# Study guide: an antibody Fv against a helix-turn-helix regulator

## The two proteins and the site

The target is a helix-turn-helix transcriptional regulator from Synechococcales, possibly one domain of it. Proteins of this type typically bind DNA. The binder is an antibody Fv with a heavy chain (HC) and a light chain (LC), each numbered sequentially.

Target sequence: MPSLLPSLVTSPTELVSTAERVSPAEQRVLEHLRQGLSNKAIAAVLVLSHRTVESHVSSLLAKTGCGNRSQLLLWALGER

Starting design: VH: QVQLQESGAEVMKPGASVKISCKATGYTSTNYFTEWMKQRPGGGLEYIGEIFLSNGNSYYNEKFKGKATFTADTSSNTAYMQLSSLTSEDSAVYYCARAADGNRYWGQGTTLTVSS VL: DIELTQSPATLSVTPGDSVSLSCRASQSVSEDLHWYQQKSHEPPRLLIKYASERLSGIPSRFSGSGSGTDFTLSINSVETEDFGMYFCGQGTSDPATFGGGTKLEIK

Computed backbone of the complex, before any changes:
């Protein structure tokens, strides 16, 4: 049994897989995050609940490898 | 308040292309999405897609890829939708819309009639 | 795609009647279900967002309820200006989708 493990060979090198692409819903959030809006302001502008916006931000953090919202903002502005 | 003004009604022949405009007026920036919807006779609404005005990034419902193309002119705060290779199935009212300030504002609609 | 099924397709009523319109989603949309009103020859307008929150200026006879998959728009004591089409819509999942509508017409 290969608890070899891990799956490590897959996670970081699969950053561009279809499952990791930014979805259109996430891109809508990202366009406004790029403008410096808070999650509350994004929710108001897009007519989405705070919970939905937070879910999209969490998904974006996972997909981009960013550890927090500030890093995500820098990523969105091209500071990878 | 935000107002959206669409271009006027169009009568087109099959095979042609048409370009519908949506001009935003009022106090607004260009950092917003213009959304596009189709409403055929009988009332159903279909989402076509959207464009972020300031940078032109566009997102299409898969059903409309190849049919609809979005562009924008930030200097006039205007979004455009081009519909290509028109058929009678494209006869509908087309709306633009924008979410803002907890509301969704709709243009007045553009009626497209495709007939020979 | 998330399918929104509205029922009934048509409600024929007399002013003063109270009515309920149903919208059922094929999968959960949480509270992100919105109700639109469309009068003849007019664009839709947003009545209720997040299932139950009336927009400013919408009469209190309109109310919404539900979450997840089952949603209701209620109109208490229908007035003549209320006749028209009512759509539910969601944008939680791509693509955004709308219900087929309920026509509220005078009996």
């Amino acid at each position: 049994m290969p608890s070899l493990l891990p799956s490590l060979v897959t996670s970081p090198t699969e950053l561009v897989s279809t499952a990791e692409r930014v979805s259109p819903a996430e891109q809508r959030v990202l366009e406004h995050l790029r403008q410096g809006l808070s999650n509350k302001a994004i929710a108001a502008v897009l007519v989405l609940s705070h919970r939905t916006v937070e879910s999209h931000v969490s998904s974006l953090l996972a997909k981009t490898g960013c550890g927090n919202r500030s890093q995500l903002l820098l990523w969105a502005l091209g500071e990878r | 308040q935000v107002q959206l003004q669409e271009s006027g009604a169009e009568v087109m022949k099959p095979g042609a292309s048409v370009k519908i405009s949506c001009k935003a007026t009022g106090y607004t920036s260009t950092n917003y999405f213009t959304e596009w919807m189709k409403q055929r006779p009988g009332g159903g609404l279909e989402y076509i897609g959207e464009i972020f005005l300031s940078n032109g990034n566009s997102y299409y419902n898969e059903k409309f890829k190849g049919k609809a193309t979005f562009t924008a002119d930030t200097s006039s705060n205007t979004a455009y939708m081009q519909l290509s290779s028109l058929t009678s199935e494209d006869s509908a009212v087309y709306y633009c819309a924008r979410a803002a300030d907890g509301n969704r504002y709709w243009g007045q609609g553009t009626t497209l009639t495709v007939s020979s | 795609d998330i399918e929104l099924t509205q029922s009934p397709a048509t409600l024929s009523v007399t002013p003063g009647d109270s009515v309920s319109l149903s919208c059922r989603a094929s999968q959960s949309v949480s509270e992100d279900l919105h109700w639109y009103q469309q009068k003849s020859h007019e664009p839709p307008r947003l009545l209720i967002k997040y299932a139950s929150e009336r927009l400013s200026g919408i009469p209190s006879r309109f109310s919404g309820s539900g979450s997840g998959t089952d949603f209701t728009l209620s109109i208490n004591s229908v007035e003549t200006e209320d006749f028209g089409m009512y759509f539910c819509g969601q944008g939680t999942s791509d693509p955004a989708t709308f219900g087929g509508g309920t026509k509220l017409e005078i009996k």

In the starting model, the HC leans on a target helix through P24, R28, E31, H32 and Q35. HC E50 forms a salt bridge with target R28, and HC N55 and N57 hydrogen-bond to target E31. The LC covers target V47, L48 and S49, while LC D94 reaches back to P24, A25 and R28. The site therefore mixes charged helix residues with a greasy stretch around L46 to L48.

Structures and outcomes alike are computed, not measured: each effect comes from comparing how a structure prediction model scores the interfaces. Whether any of these designs really binds is unknown. A variant replaces the working design only when it is predicted to be better.

## Light-chain loops beside R28 and L48

Q: What is the expected binding outcome of LC S93G? In the starting design, S93 sits in CDR-L3 and has no steady contact with the target.

A: Probably unchanged binding, so the working design stays as it is. G93 only grazes target R28. The serine side chain was doing no visible work, so losing it likely costs little.

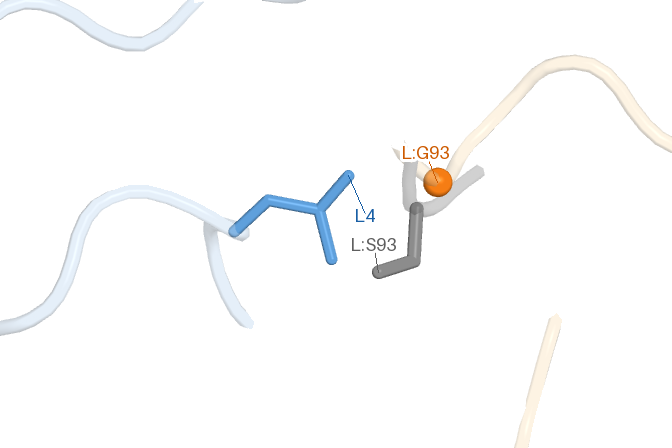
LC S93G with target L4 drawn; the old side chain is gray, the new one orange and the target blue. Only one of the repeated predictions is pictured each time, with dashes for its possible hydrogen bonds; only those that persist from model to model count as bonds in the text.

Q: Would HC G102S and R104L with LC Y50H and G91D tighten or loosen the grip on the target? HC G102 shares a backbone-to-backbone hydrogen bond with target A44, and HC R104 lightly meets L46 and V47. LC Y50 lies against V47 and L48 and hydrogen-bonds to the L48 backbone, while LC G91 brushes R28 and L48.

A: Loosen it, by a large predicted margin; the working design is kept. The model no longer places this variant reliably, so there are no new contacts to read. One plausible factor is the charge of D91 beside greasy L48, but four changes came together and none can be singled out.

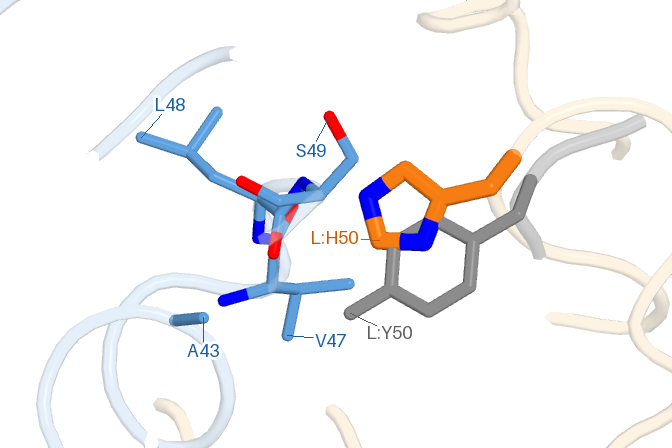
LC Y50H laid onto the earlier design's pose, with target A43, V47, L48 and S49.

## The heavy chain along the P24 to E31 helix

Q: Does the variant HC Y59E, D101E and N103A hurt the binder's binding? Y59 rests on target P24, D101 lightly meets A44, and N103 lightly meets V47.

A: Yes, the prediction is much weaker binding, and the working design stays. No dependable pose remains. Swapping an aromatic ring for a charged side chain against a proline may contribute, though the other two changes could matter as well.

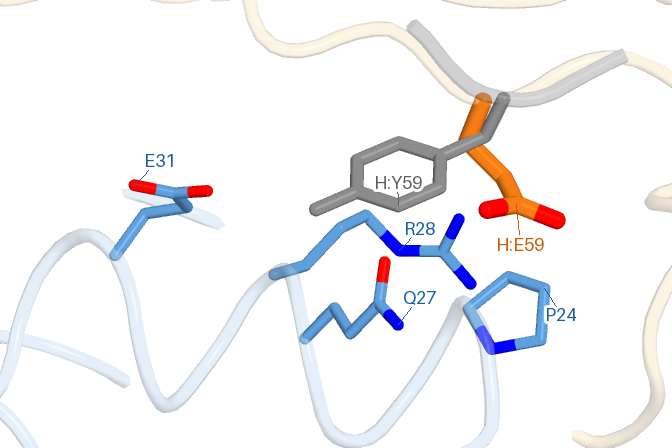
HC Y59E laid onto the earlier design's pose, with target P24, Q27, R28 and E31.

Q: What is the expected binding outcome of HC F52Q, N57R and G102Y with LC D94Y? F52 lies against target E31 and H32, N57 hydrogen-bonds to E31, and G102 pairs backbone to backbone with A44. LC D94 touches P24 and A25, hydrogen-bonds to the A25 backbone and forms a salt bridge with R28.

A: Probably diminished binding, so this variant is set aside. The pose is again unreliable. D94Y removes a negative charge that faced target R28, which is a likely cost, but the share of each change is unknown.

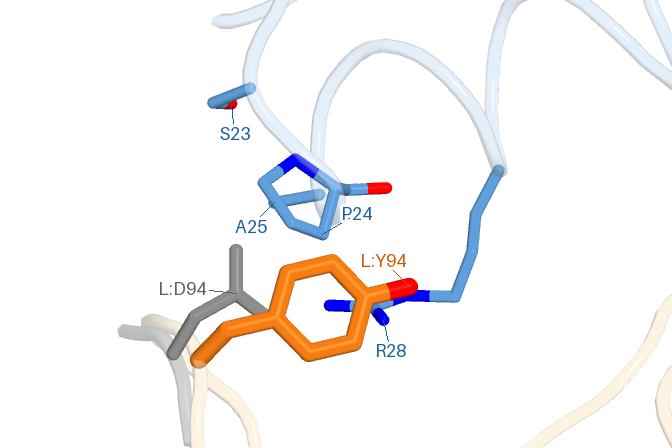
LC D94Y laid onto the earlier design's pose, with target S23, P24, A25 and R28.

## Heavy-chain residues facing E31 and L46

Q: Would HC N55S, S58T and A99P with LC E31D tighten or loosen the grip on the target? N55 hydrogen-bonds to target E31, S58 has no steady contact, A99 sits against L46, and LC E31 sits against S49.

A: Loosen it greatly, according to the model, and the working design is unchanged. The modelled complex cannot be trusted in detail. Proline is a rigid residue, so A99P may disturb CDR-H3, but nothing here isolates it.

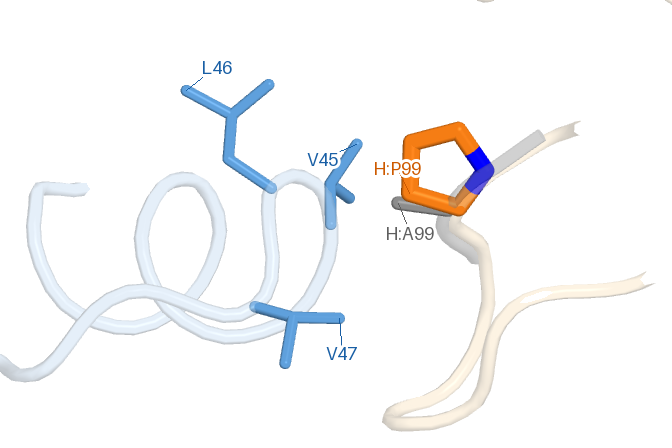
HC A99P laid onto the earlier design's pose, with target V45, L46 and V47.

Q: Does the variant HC N57K and A99R with LC G91N hurt the binder's binding? N57 hydrogen-bonds to target E31, A99 sits against L46, and LC G91 only brushes R28 and L48.

A: No, it is predicted to help, and it becomes the working design. K57 forms a salt bridge with target E31, although it also lies near the like charge of R34. The R99 side chain hydrogen-bonds to the L46 backbone and covers L46 and V47, despite being close to R28. N91 hydrogen-bonds to the backbones of L46 and V47. Elsewhere, HC Y47 gains a hydrogen bond to R28 and LC T92 settles against T52, while LC D94 no longer rests on A25. The new polar and charged partners probably outweigh the nearby like charges, with credit shared among the three changes.

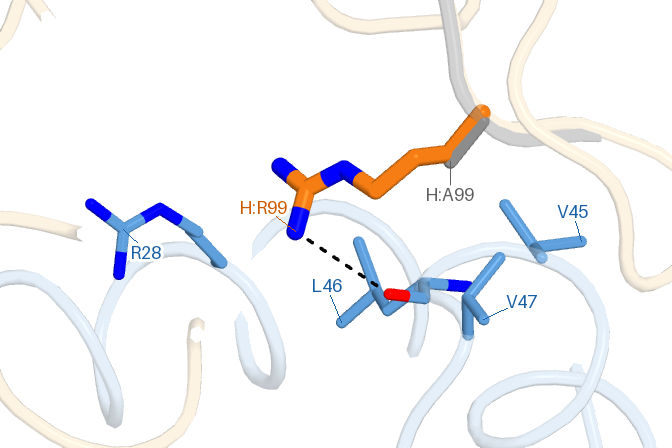
HC A99R, with the old binder laid onto the new pose and target R28, V45, L46 and V47 drawn.

## The light-chain rim from P24 to T52

Q: What is the expected binding outcome of HC Y59D with LC S30D, T92E and D94N? HC Y59 rests on target P24, LC S30 brushes R51, and LC T92 sits against T52. LC D94 touches P24, hydrogen-bonds to the A25 backbone and forms a salt bridge with R28.

A: Probably much diminished binding, so the working design holds. The pose is lost. D94N gives up the charge that paired with target R28, a reasonable suspect among four.

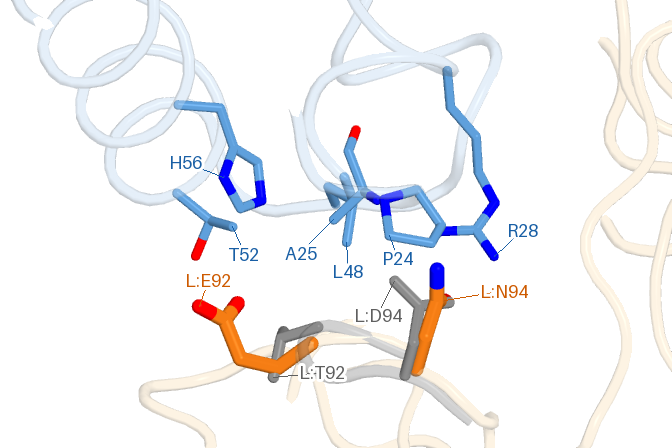
LC T92E and D94N laid onto the earlier design's pose, with target P24, A25, R28, L48, T52 and H56.

Q: Would HC N31G, T34M and K57N with LC E31D tighten or loosen the grip on the target? HC N31 touches and hydrogen-bonds to target Q35, T34 has no steady contact, and K57 forms a salt bridge with E31. LC E31 touches and hydrogen-bonds to S49.

A: Loosen it, the model suggests, and the working design remains. HC G31 only skims H32 and Q35, M34 still has no steady contact, and N57 is back to a hydrogen bond with E31. LC D31 gains a salt bridge with R51 and LC S30 a hydrogen bond to it, while HC Y47 loses its bond to R28. The lost HC side chain at 31 and lost charge at 57 probably cost more than the R51 contacts return.

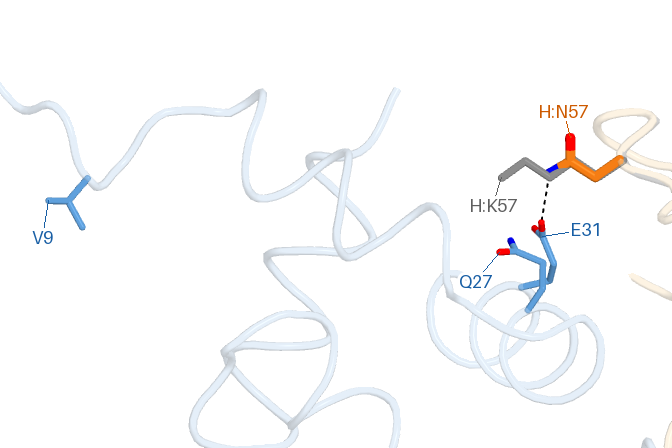
HC K57N with target V9, Q27 and E31.

## The greasy patch at V45 to L48

Q: Does LC Y50L hurt the binder's binding? Y50 lies against target V47, L48 and S49, and its side chain hydrogen-bonds to the L48 backbone.

A: No, it is predicted to help by a wide margin, and L50 joins the working design. L50 keeps to L48 and S49 without the hydrogen bond, and LC H34 now covers V47. HC Y47 loses its bond to R28, LC D32 no longer rests on S49, and HC K57 is no longer crowded by R34. A nonpolar side chain suits leucine at L48, but the contacts alone don't account for so large a gain.

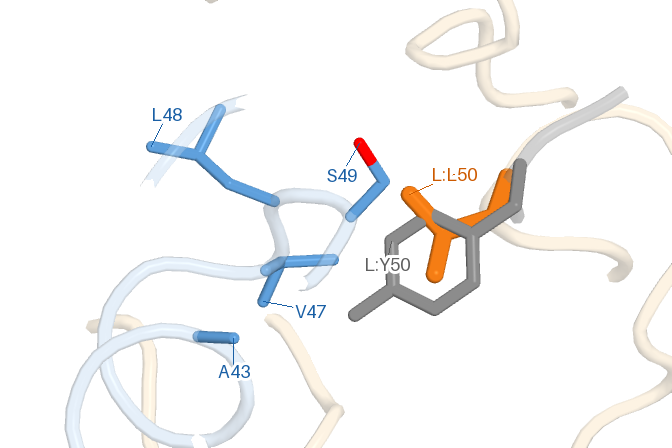
LC Y50L with target A43, V47, L48 and S49.

Q: What is the expected binding outcome of HC F33Y and A100L with LC L50Y? F33 lies against target R28 and E31, A100 grazes V45, and LC L50 covers L48 and S49.

A: Probably diminished binding, so L50 stays in the working design. Y33 hydrogen-bonds to H32 and spreads over R28, H32, V45 and L46, L100 finds no steady contact, and Y50 recovers its V47 contact and L48 backbone bond. HC N31 loses Q35, and HC E50 no longer lies against R28. Restoring tyrosine at LC 50 probably hurts, in line with the single change before it, but the HC changes may share the blame.

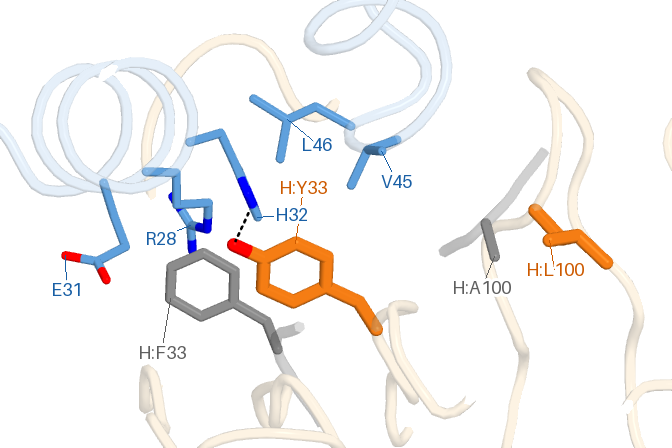
HC F33Y and A100L with target R28, E31, H32, V45 and L46.

## CDR-L1 and its neighbours

Q: Would LC S30G tighten or loosen the grip on the target? S30 has no steady contact in the working design.

A: Neither, likely, and the serine is kept. G30 makes no steady contact either; the only shift is HC K57 moving back near the like charge of target R34. A residue that was not engaged can probably shrink at little cost.

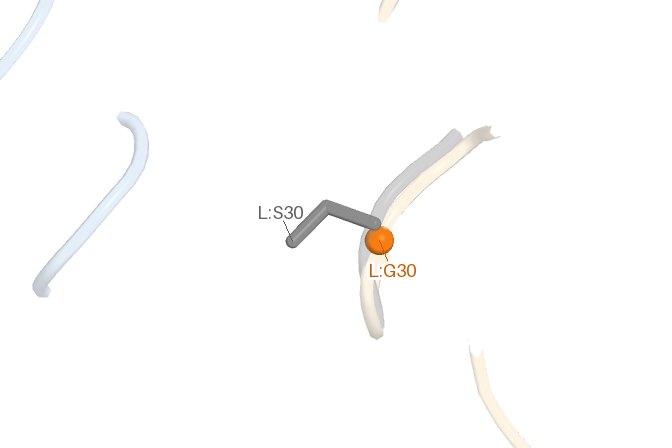
LC S30G, with no target residue close enough to be drawn.

Q: Does the variant HC K57Y and Y59T with LC D32E and H34R hurt the binder's binding? HC K57 forms a salt bridge with target E31, and Y59 rests on P24. LC D32 touches L48 and hydrogen-bonds to T52 and to both the backbone and side chain of S49. LC H34 touches V47 and hydrogen-bonds to its backbone.

A: Yes, binding is predicted to weaken, and the working design is retained. Y57 moves onto Q27, T59 stays on P24, and E32 keeps the old contacts of D32. R34 adds a bond to the L46 backbone, but LC N91 loses its own bond there and LC E31 leaves S49. The uncharged tyrosine cannot replace the lysine's salt bridge with E31, which is probably part of the loss.

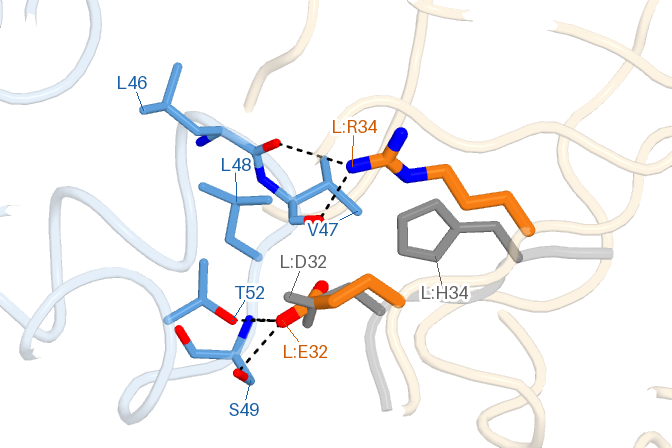
LC D32E and H34R with target L46, V47, L48, S49 and T52.

## The CDR3 loops at V45 and R28

Q: What is the expected binding outcome of HC A100D with LC T92Q, S93G and P95A? HC A100 grazes target V45, and LC T92 grazes A25, L48 and T52. LC S93 and P95 have no steady contact.

A: Probably improved binding, and all four changes enter the working design. HC D100 pairs backbone to backbone with V45, and the backbones of LC G93 and D94 hydrogen-bond to R28. Q92 reaches lightly as far as H56, and A95 grazes R28. HC F33 also meets H32 and LC D32 meets T52, while LC E31 leaves S49 and D94 gives up its salt bridge with R28. The added backbone bonds may explain the gain; S93G alone did nothing noticeable in the starting design, so the credit stays shared.

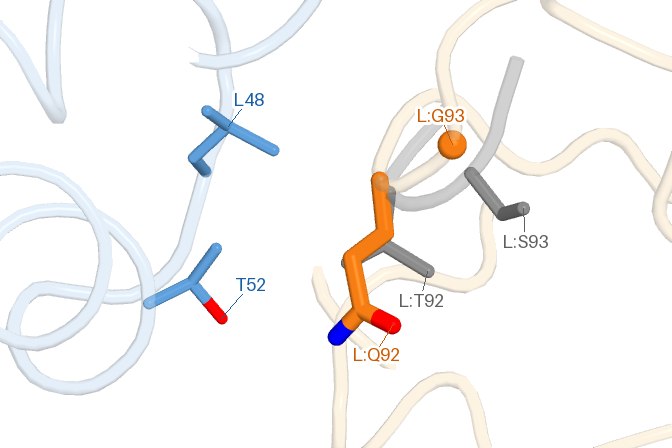
LC T92Q and S93G with target L48 and T52.

## The loop edges around T52 and P24

Q: Would LC S30G tighten or loosen the grip on the target in this new context, where S30 lightly touches T52?

A: Neither, likely, so S30 remains. G30 loses the T52 contact without a noticeable predicted cost, which suggests that the contact was worth little.

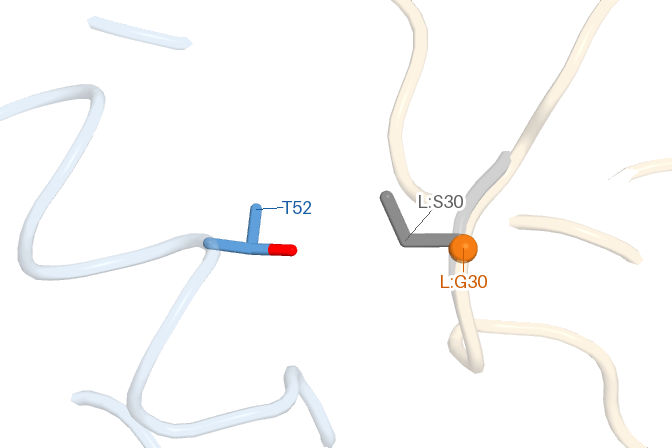
LC S30G with target T52.

Q: Does the variant HC E50D with LC E31D, D32V and K49N hurt the binder's binding? HC E50 touches and salt-bridges target R28, and LC E31 grazes S49 and R51. LC D32 touches L48 and T52 and hydrogen-bonds to S49 and T52, while LC K49 lies against V47.

A: No, predicted binding is essentially unchanged, and the working design stands. D50 keeps the salt bridge, D31 grazes S49, V32 keeps only L48, and N49 still covers V47. HC F33 reaches L46, HC D101 pairs with the A44 backbone, and LC Q92 settles on T52, but G93 loses its bond to R28. These gains may offset the lost polar contacts of D32.

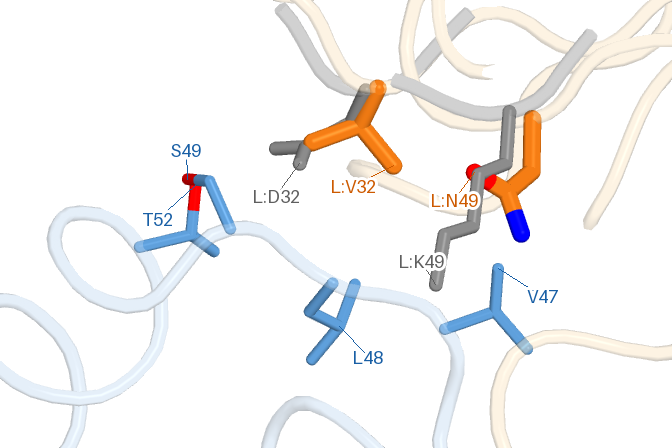
LC D32V and K49N with target V47, L48, S49 and T52.

Q: What is the expected binding outcome of HC Y32T, Y59Q and R99K? Y32 grazes target H32, and Y59 rests on P24. R99 covers L46 and V47 and hydrogen-bonds to the L46 backbone, close to the like charge of R28.

A: Probably unchanged binding, and the working design is not replaced. T32 still grazes H32, Q59 hydrogen-bonds to the P24 backbone and touches Q27, and K99 keeps the contacts with L46 and V47. HC F52 gains Q35, while HC D100 loses its pairing with V45. Lysine, also long and positively charged, probably stands in well for arginine.

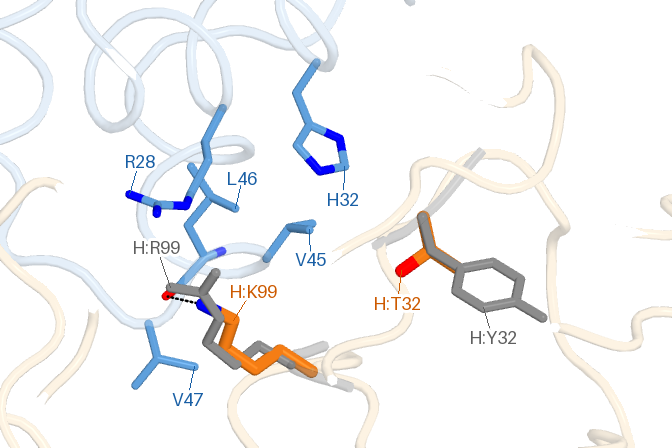
HC R99K and Y32T with target R28, H32, V45, L46 and V47.

Q: Would LC S30D tighten or loosen the grip on the target? S30 lightly touches T52.

A: Neither, likely, and the working design keeps its serine. D30 grazes R51 and T52. Opposite charges could favor R51, but no salt bridge forms in the model.

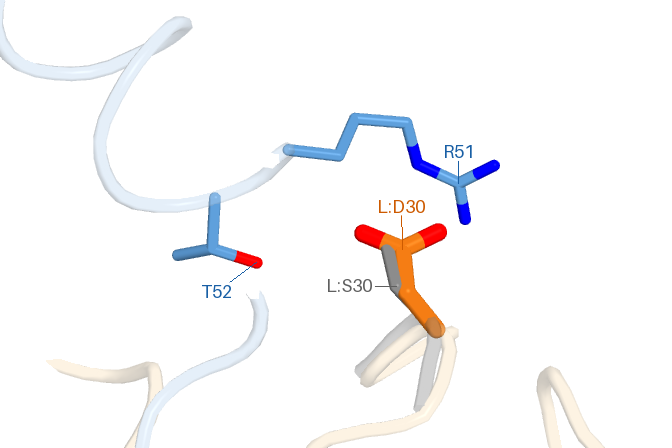
LC S30D with target R51 and T52.

## What this target wants from a binder

The best design overall is the one that took in HC A100D with LC T92Q, S93G and P95A, on top of HC N57K and A99R and LC G91N and Y50L. It is predicted to bind far better than the starting design.

Final design: VH: QVQLQESGAEVMKPGASVKISCKATGYTSTNYFTEWMKQRPGGGLEYIGEIFLSNGKSYYNEKFKGKATFTADTSSNTAYMQLSSLTSEDSAVYYCARRDDGNRYWGQGTTLTVSS VL: DIELTQSPATLSVTPGDSVSLSCRASQSVSEDLHWYQQKSHEPPRLLIKLASERLSGIPSRFSGSGSGTDFTLSINSVETEDFGMYFCGQNQGDAATFGGGTKLEIK

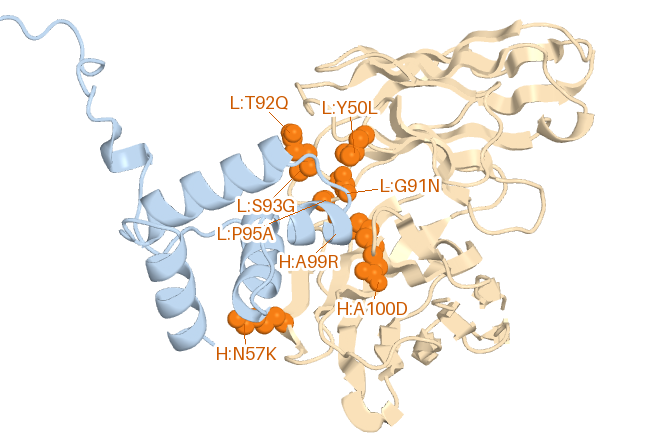
The whole final complex, with the target pale blue, the binder pale orange and the side chains that differ from the start shown as orange spheres.

The clearest lesson is at LC 50, where the predictions favor leucine over tyrosine against target L48 and S49. That change was tested alone, and a group that reversed it fared worse. Histidine there appeared only in a group that failed badly.

On the helix, the predictions favor a negative charge at HC 50 facing R28, whether glutamate or aspartate. They also favor lysine at HC 57 facing E31: groups that replaced it with asparagine or tyrosine did worse. Arginine at 57 came only in a losing group, so positive charge alone is no guarantee. At HC 59, facing P24, tyrosine is a sound choice and glutamine looks tolerable, but both groups with an acid there did far worse.

Around L46, a long, positively charged side chain at HC 99 is favored, either arginine or lysine, while proline came only with a heavy loss. Asparagine at LC 91 suits the exposed backbone of L46 and V47, whereas aspartate there belonged to a failed group. Glycine at HC 102 is best left alone, since both groups that changed it lost ground. LC D94 also merits caution, for the same reason.

LC 30 looks free to vary, as glycine and aspartate each made no real difference when tried alone. Most other lessons rest on grouped changes, so they are best treated as leads to test one at a time.